The target, a putative pre-16S rRNA nuclease from a Gammaproteobacteria bacterium: MSSKVIIAFDFGLKHIGMAIGQEITSTAQTFHSLQANNGEPDWNILDILIKEWKPRLFVVGNPLNMDGSDSEMKKKSDKFSNLINRRYNIPVELIDERLTTREAKDRLRSAKDNLISVSADTHQISAQIILESWFSENR

The starting binder, a nanobody (VHH): EVQLVESGGGLVQPGGSLTLSCAASGFTFSDFAMAWYRQAPGKKRELVAYIVRDGSTAYMKSVKGRFTISRDNAKNSVYLQMNSLRAEDTAVYYCAAFDIFLLFMYWGQGTLVTVSS

Co-folded model of the target and the binder:
Amino acid sequence: MSSKVIIAFDFGLKHIGMAIGQEITSTAQTFHSLQANNGEPDWNILDILIKEWKPRLFVVGNPLNMDGSDSEMKKKSDKFSNLINRRYNIPVELIDERLTTREAKDRLRSAKDNLISVSADTHQISAQIILESWFSENR
Amino acid sequence: EVQLVESGGGLVQPGGSLTLSCAASGFTFSDFAMAWYRQAPGKKRELVAYIVRDGSTAYMKSVKGRFTISRDNAKNSVYLQMNSLRAEDTAVYYCAAFDIFLLFMYWGQGTLVTVSS
């Protein structure tokens, strides 16, 4: 079965947010939030998710300093990107994630103000924004 | 219309056991991956156990070896056997179904599990 699925990650040391998208429709949805130990995800869970969904591409947020220089977090995010690339043999693309956390919080606040119940957290919404950005750049 | 109905929650002492059930309707059950999530007061909803269409499973580290997820495609049901329960397992437990074609997640209303002496 040809896969048109893309999975995006909002990398973090304690939590890694996930989003999943359909390339044909250019749509992204929040997916899972994985617990992490100093940036290392629960590989047992990630393995079964990747086996089930068989994404063709990973998209990872690129945590730059606001001036565009490399942040300390970027080194750890790049290590994560290399690990998932080697483990699953799936290419990884980076997306600038400056301000995604603020946008994710704004989306949650807007939903609460409109009395809309949401099950997603900030990390999952940040991953969704990262994947939406990728779709916007790759039209 | 997709419906997921959880049952089996309740009050249990530490070290005890509970079996949660989730009855599904409105879709071809065997085509879906199924999961249990939980949400403790003041905390974010977290994935507890995941079972894919071929029966393969994965668990969060804190429940591995104590909890077992299983599915019965003939009964359109997914189960969570919870053994050696601890106070930190106290939460509302949610059944979830993933529509692999629409990339959409369906949720049940939840069942409360309280582990207390």

The site spans a target helix carrying Ile45, Ile48, Lys51, Glu52 and Trp53, and strands carrying Ile20 to Gln22 and Gln29 to His32. The binder's CDR2 lies along the helix, its CDR3 reaches the strands and target Trp53, and its framework adds contacts with target residues including His32, Ser119 and Asp121. Numbering is sequential along each chain and follows no antibody scheme.

All structures and binding effects here are computed, and none has been measured. Each variant is made from, and compared with, the incumbent, meaning the best design so far.

## Variant 1: V52S

What does V52S, in CDR2, do to the starting design? Predicted binding is greatly improved, and this variant becomes the incumbent.

Binder Val52 rests against target Ile48 and Glu52, whereas serine only grazes them. Backbone hydrogen bonds appear elsewhere, linking binder Arg53 to target Glu52 and binder Phe101 to target Gln22. The smaller side chain may let the loops settle closer to the target.

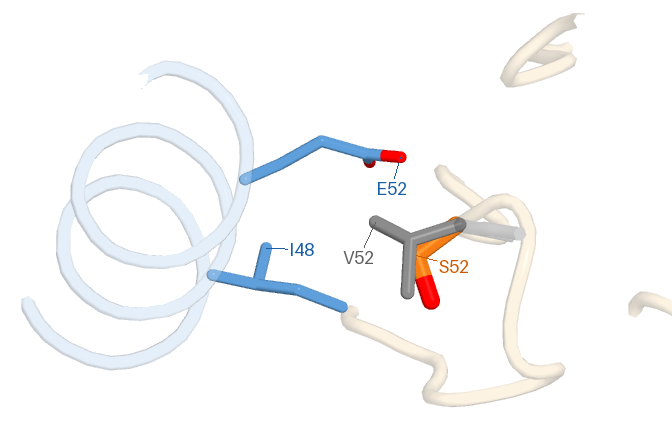
V52S beside target Ile48 and Glu52, with the old side chain in gray, the new one in orange and target residues in blue. Only one of the repeated predictions is pictured each time, with dashes for its possible hydrogen bonds; the discussion ignores those that don't recur across predictions.

## Variant 2: S52M

How does S52M fare at the same position? It scores far below the incumbent.

Serine's light contact with target Ile48 and Glu52 has no counterpart to inspect, because the variant cannot be placed reliably. A long methionine probably crowds a spot where even valine does worse than serine.

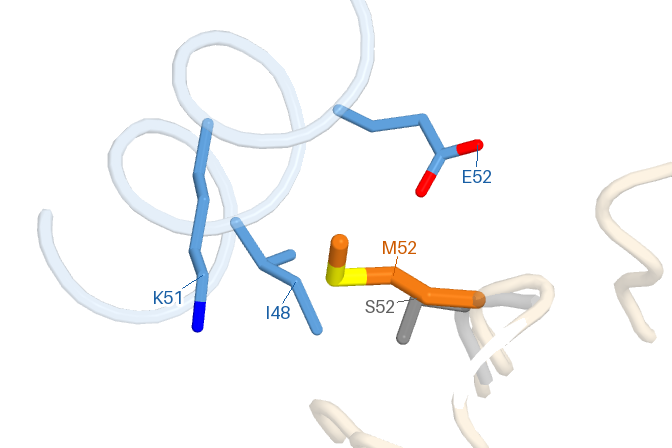
S52M with target Ile48, Lys51 and Glu52.

## Variant 3: R53A

What follows from R53A, one step along CDR2? The calculation strongly disfavors it.

Binder Arg53 holds target Glu52 through a salt bridge and a backbone hydrogen bond. No dependable complex emerges with alanine, which has neither the reach nor the charge for that bridge. This suggests that the charge pair helps anchor the loop.

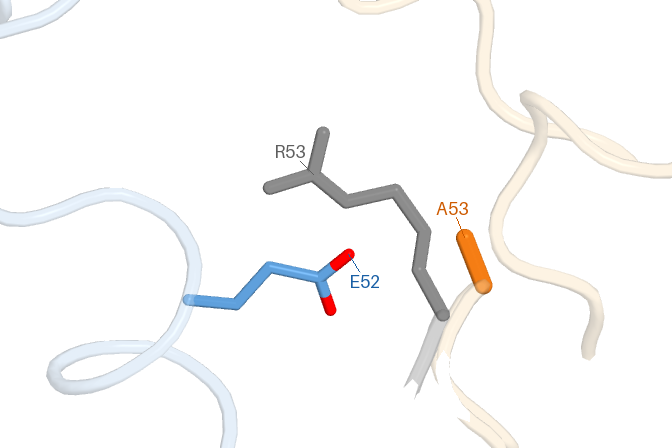
R53A with target Glu52.

## Variant 4: A58V

Where does the CDR2 mutation A58V rank? Predicted binding is sharply reduced.

Valine lies against target Ile45 and Ile48, as alanine does. In the framework, however, binder Tyr37 loses its packing against target His32, and binder Glu46 its hydrogen bond to target Gln35. The branched side chain may act as a wedge, shifting the binder enough to disturb these contacts.

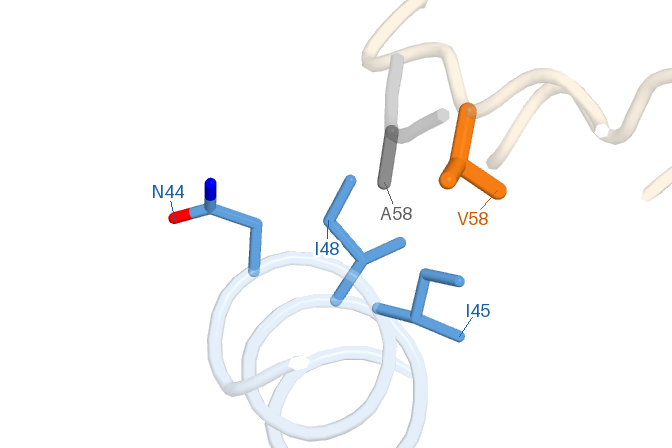
A58V with target Asn44, Ile45 and Ile48.

## Variant 5: S52D

What happens when S52D puts an acid into CDR2? The variant is heavily disfavored by the calculation.

Serine sits at the edge of target Ile48 and Glu52, while aspartate leaves the binding arrangement uncertain. Repulsion from the negatively charged target Glu52 is a plausible cause.

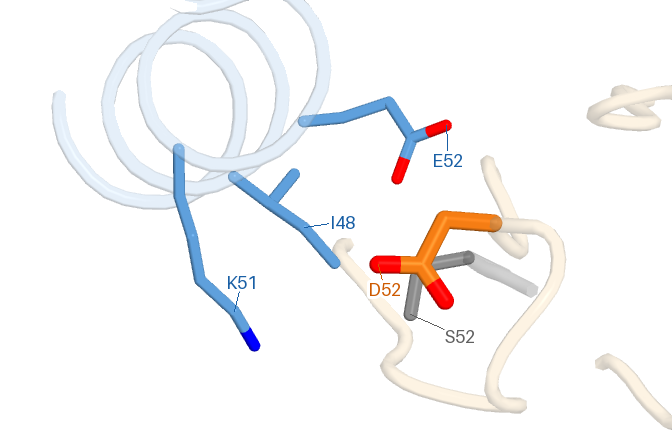
S52D with target Ile48, Lys51 and Glu52.

## Variant 6: R53S+Y59H+I100F

How does R53S+Y59H+I100F, spanning CDR2 and CDR3, compare? It scores below the incumbent.

Binder Ser53 only brushes target Glu52, without arginine's salt bridge or backbone hydrogen bond. Binder His59 stays peripheral, and Phe100 leans on target Trp53 as isoleucine does. Binder Phe98 also loses its packing with target His32. The missing salt bridge is a likely contributor, though these mutations are not tested separately.

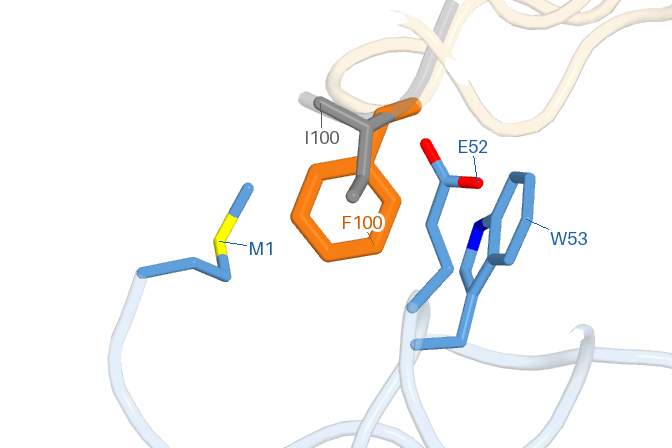
I100F with target Met1, Glu52 and Trp53.

## Variant 7: R53N

What is the effect of R53N? Predicted binding is greatly reduced.

Asparagine can form hydrogen bonds, but it is short and neutral and cannot reproduce arginine's salt bridge to target Glu52. The calculation finds no trustworthy placement for this variant. Polarity alone seems insufficient here.

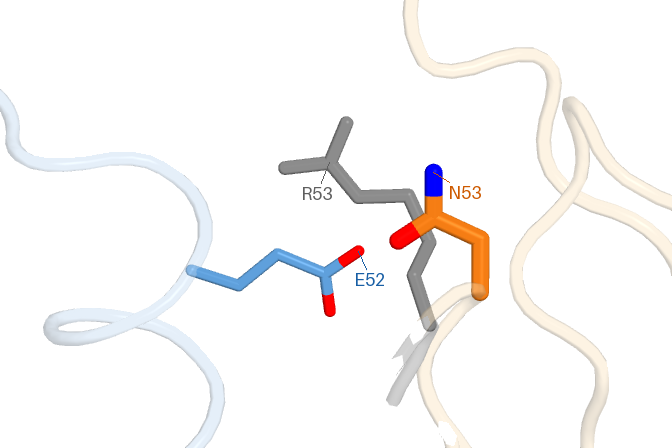
R53N with target Glu52.

## Variant 8: Y59F

What does Y59F change by removing a hydroxyl from CDR2? Predicted binding is essentially unchanged, and the incumbent stays.

Both rings merely skim target Asp42 and Ile45, so the hydroxyl apparently contributes little. Elsewhere, binder Phe98 exchanges contact with target His32 for contact with target Ile20.

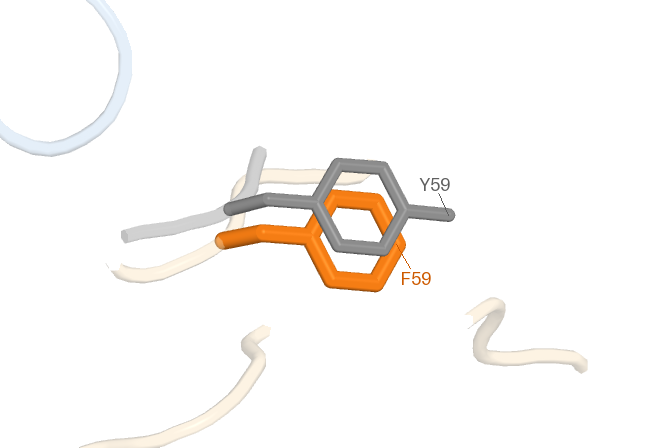
Y59F, with no target residue near enough to draw.

## Variant 9: A58Q

How is A58Q received? The calculation strongly disfavors it.

Binder Ala58 fits against target Ile45 and Ile48, and the glutamine variant yields no reliable arrangement. Since hydrophobic valine and polar glutamine both fare poorly, limited room is the simplest inference.

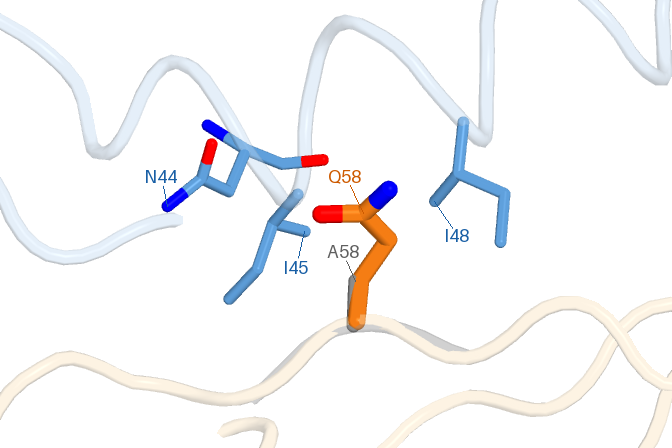
A58Q laid onto the incumbent's pose, with target Asn44, Ile45 and Ile48.

## Variant 10: Y59M

What if Y59M replaces the ring with a flexible chain? It scores about level with the incumbent and is not carried forward.

Like tyrosine, methionine has only glancing contact with target Asp42 and Ile45. Binder Phe98 loses its packing against target His32 at no evident cost. Position 59 appears tolerant, probably because it lies at the rim.

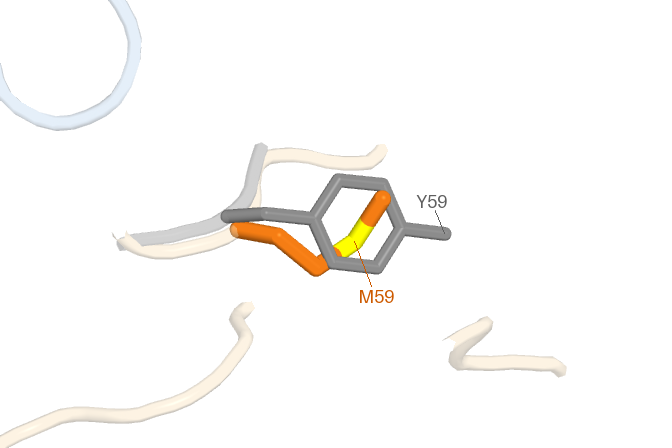
Y59M, with no target residue close enough to show.

## Variant 11: Y50F+S52R+L103I

What comes of Y50F+S52R+L103I, across CDR2 and CDR3? It scores far below the incumbent.

Binder Tyr50 hydrogen bonds to target Glu52 and Trp53, Ser52 sits lightly beside the helix, and Leu103 nestles among target Ile20, Gly21, Gln22 and Trp53. The variant's contacts cannot be assigned with confidence. Removing the hydroxyl, crowding position 52 and moving leucine's branch point could each hurt, but their effects cannot be separated.

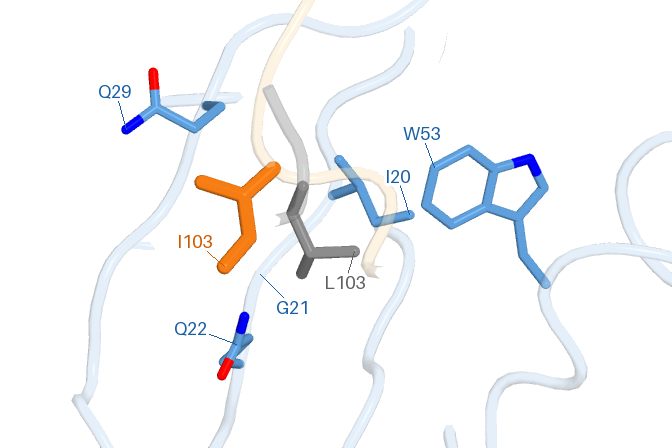
L103I laid onto the incumbent's pose, with target Ile20, Gly21, Gln22, Gln29 and Trp53.

## Variant 12: T57S+F98R+D99F

How does T57S+F98R+D99F perform? Predicted binding is reduced.

In CDR3, binder Phe98 lies against target Phe31, His32 and Trp53. Arginine keeps Phe31 and Trp53 and hydrogen bonds to the target backbone at Thr30 and Phe31, but gives up His32. Binder positions 57, in CDR2, and 99 remain in faint contact with target Ile48 and Trp53, respectively. Burying a charge among aromatic rings may cost more than the new bonds repay, though the other mutations could contribute.

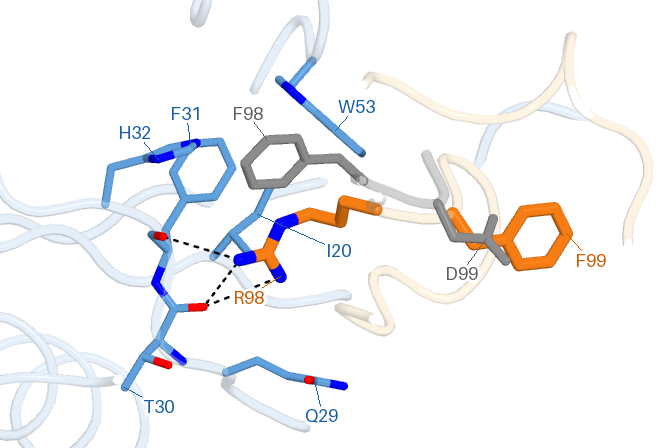
F98R+D99F with target Ile20, Gln29, Thr30, Phe31, His32 and Trp53.

## Variant 13: M105Q

What does M105Q do in CDR3? It is favored by the calculation and joins V52S in the incumbent.

Binder Met105 rests on target Phe31. Glutamine instead hydrogen bonds to target Gln29 and the backbone of target Thr30, while binder Phe98 loses its own packing with Phe31. An amide seems to suit the polar groups along this strand well enough to outweigh the lost hydrophobic contact.

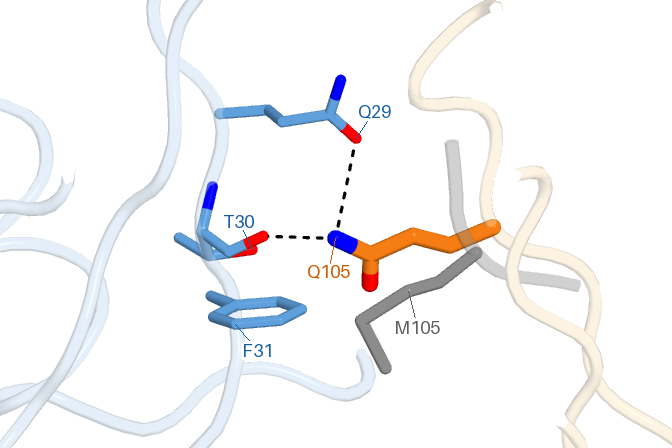
M105Q with target Gln29, Thr30 and Phe31.

## Variant 14: F101E+L102T+F104G

Where does F101E+L102T+F104G, all within CDR3, rank? It scores above the incumbent, and all three mutations are carried forward.

Binder Glu101 retains phenylalanine's backbone hydrogen bond to target Gln22. Binder Thr102 brushes that same residue, where leucine has no steady contact, and Gly104 gives up a marginal contact with target Gln29. Binder Leu47 also loses its packing with target Ile45. These contacts do not explain the gain. Shedding exposed hydrophobic groups or easing the loop's turn might help, but no single mutation can be credited.

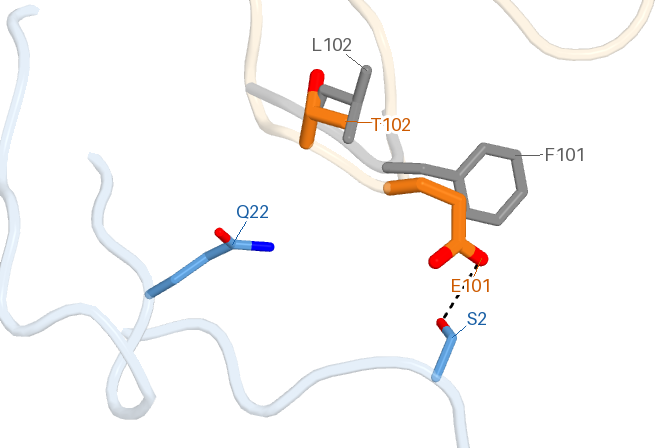
F101E+L102T with target Ser2 and Gln22.

## Variant 15: Q105H

What results from Q105H? Predicted binding is reduced.

In the incumbent, binder Gln105 lies against target Gln29 and hydrogen bonds to the backbone of target Thr30. Histidine hardly reaches either, perhaps because its rigid ring cannot adopt the amide's position. A hydrogen bond gained between binder Glu46 and target Gln35 does not appear to compensate.

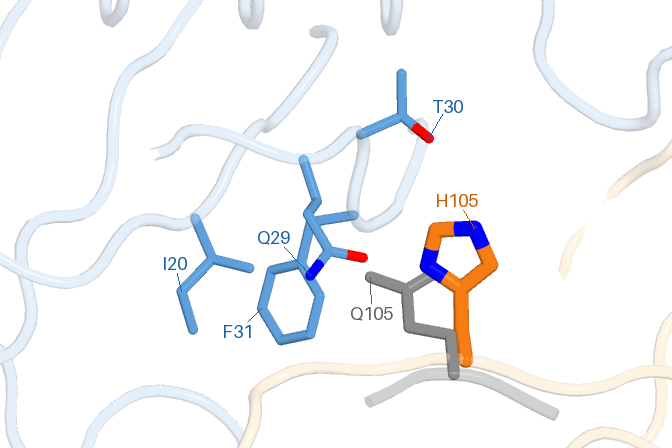
Q105H with target Ile20, Gln29, Thr30 and Phe31.

## Variant 16: F98I

How does the CDR3 mutation F98I compare? The calculation disfavors it, so the incumbent stays.

Binder Phe98 now sits against target His32 and Trp53, whereas isoleucine meets target Phe31 and Trp53. Binder Glu46 again gains a hydrogen bond to target Gln35. A flat ring probably fits this aromatic patch better than a branched aliphatic chain.

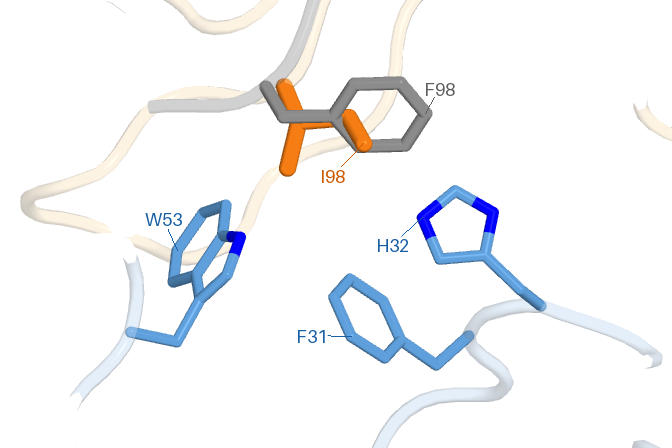
F98I with target Phe31, His32 and Trp53.

## What the target wants

The best design carries V52S+F101E+L102T+F104G+M105Q, and its predicted binding is greatly improved over the start, with a confidently modelled interface.

Its sequence: EVQLVESGGGLVQPGGSLTLSCAASGFTFSDFAMAWYRQAPGKKRELVAYISRDGSTAYMKSVKGRFTISRDNAKNSVYLQMNSLRAEDTAVYYCAAFDIETLGQYWGQGTLVTVSS

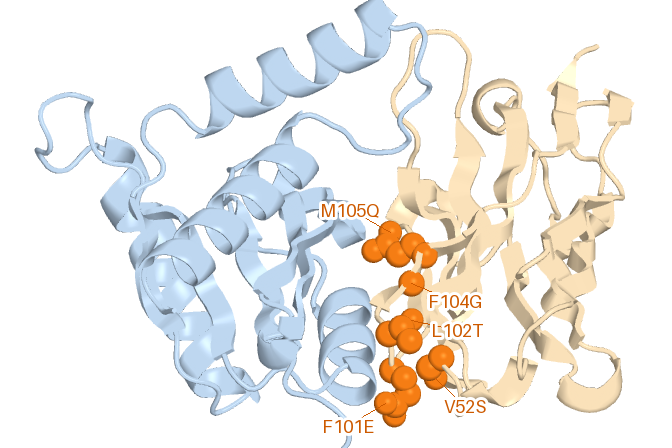
The whole final complex, with the target in pale blue, the binder in pale orange and side chains that differ from the start as orange spheres.

Along the target helix, the predictions favor small binder residues: a neutral serine at 52 and alanine at 58. They also favor arginine at 53, paired with target Glu52. Binder Tyr50 hydrogen bonds to target Glu52 and Trp53, and binder Asp54 pairs with target Lys51, although neither is tested alone.

Toward the strands, the predictions favor an aromatic Phe98 against target His32 and Trp53, and a flexible amide, Gln105, that reaches the backbone of target Thr30. Binder Ile100 and Leu103 supply hydrophobic packing around target Trp53, while framework Tyr37, Lys44 and Arg45 extend the interface, though their individual worth is not established. Polar or small residues at binder positions 101, 102 and 104 are favored as a set, and position 59 accepts phenylalanine or methionine.

The predictions argue against added bulk at binder positions 52 and 58, an acid at 52, loss of the positive charge at 53, and replacement of the ring at 98 or the amide at 105.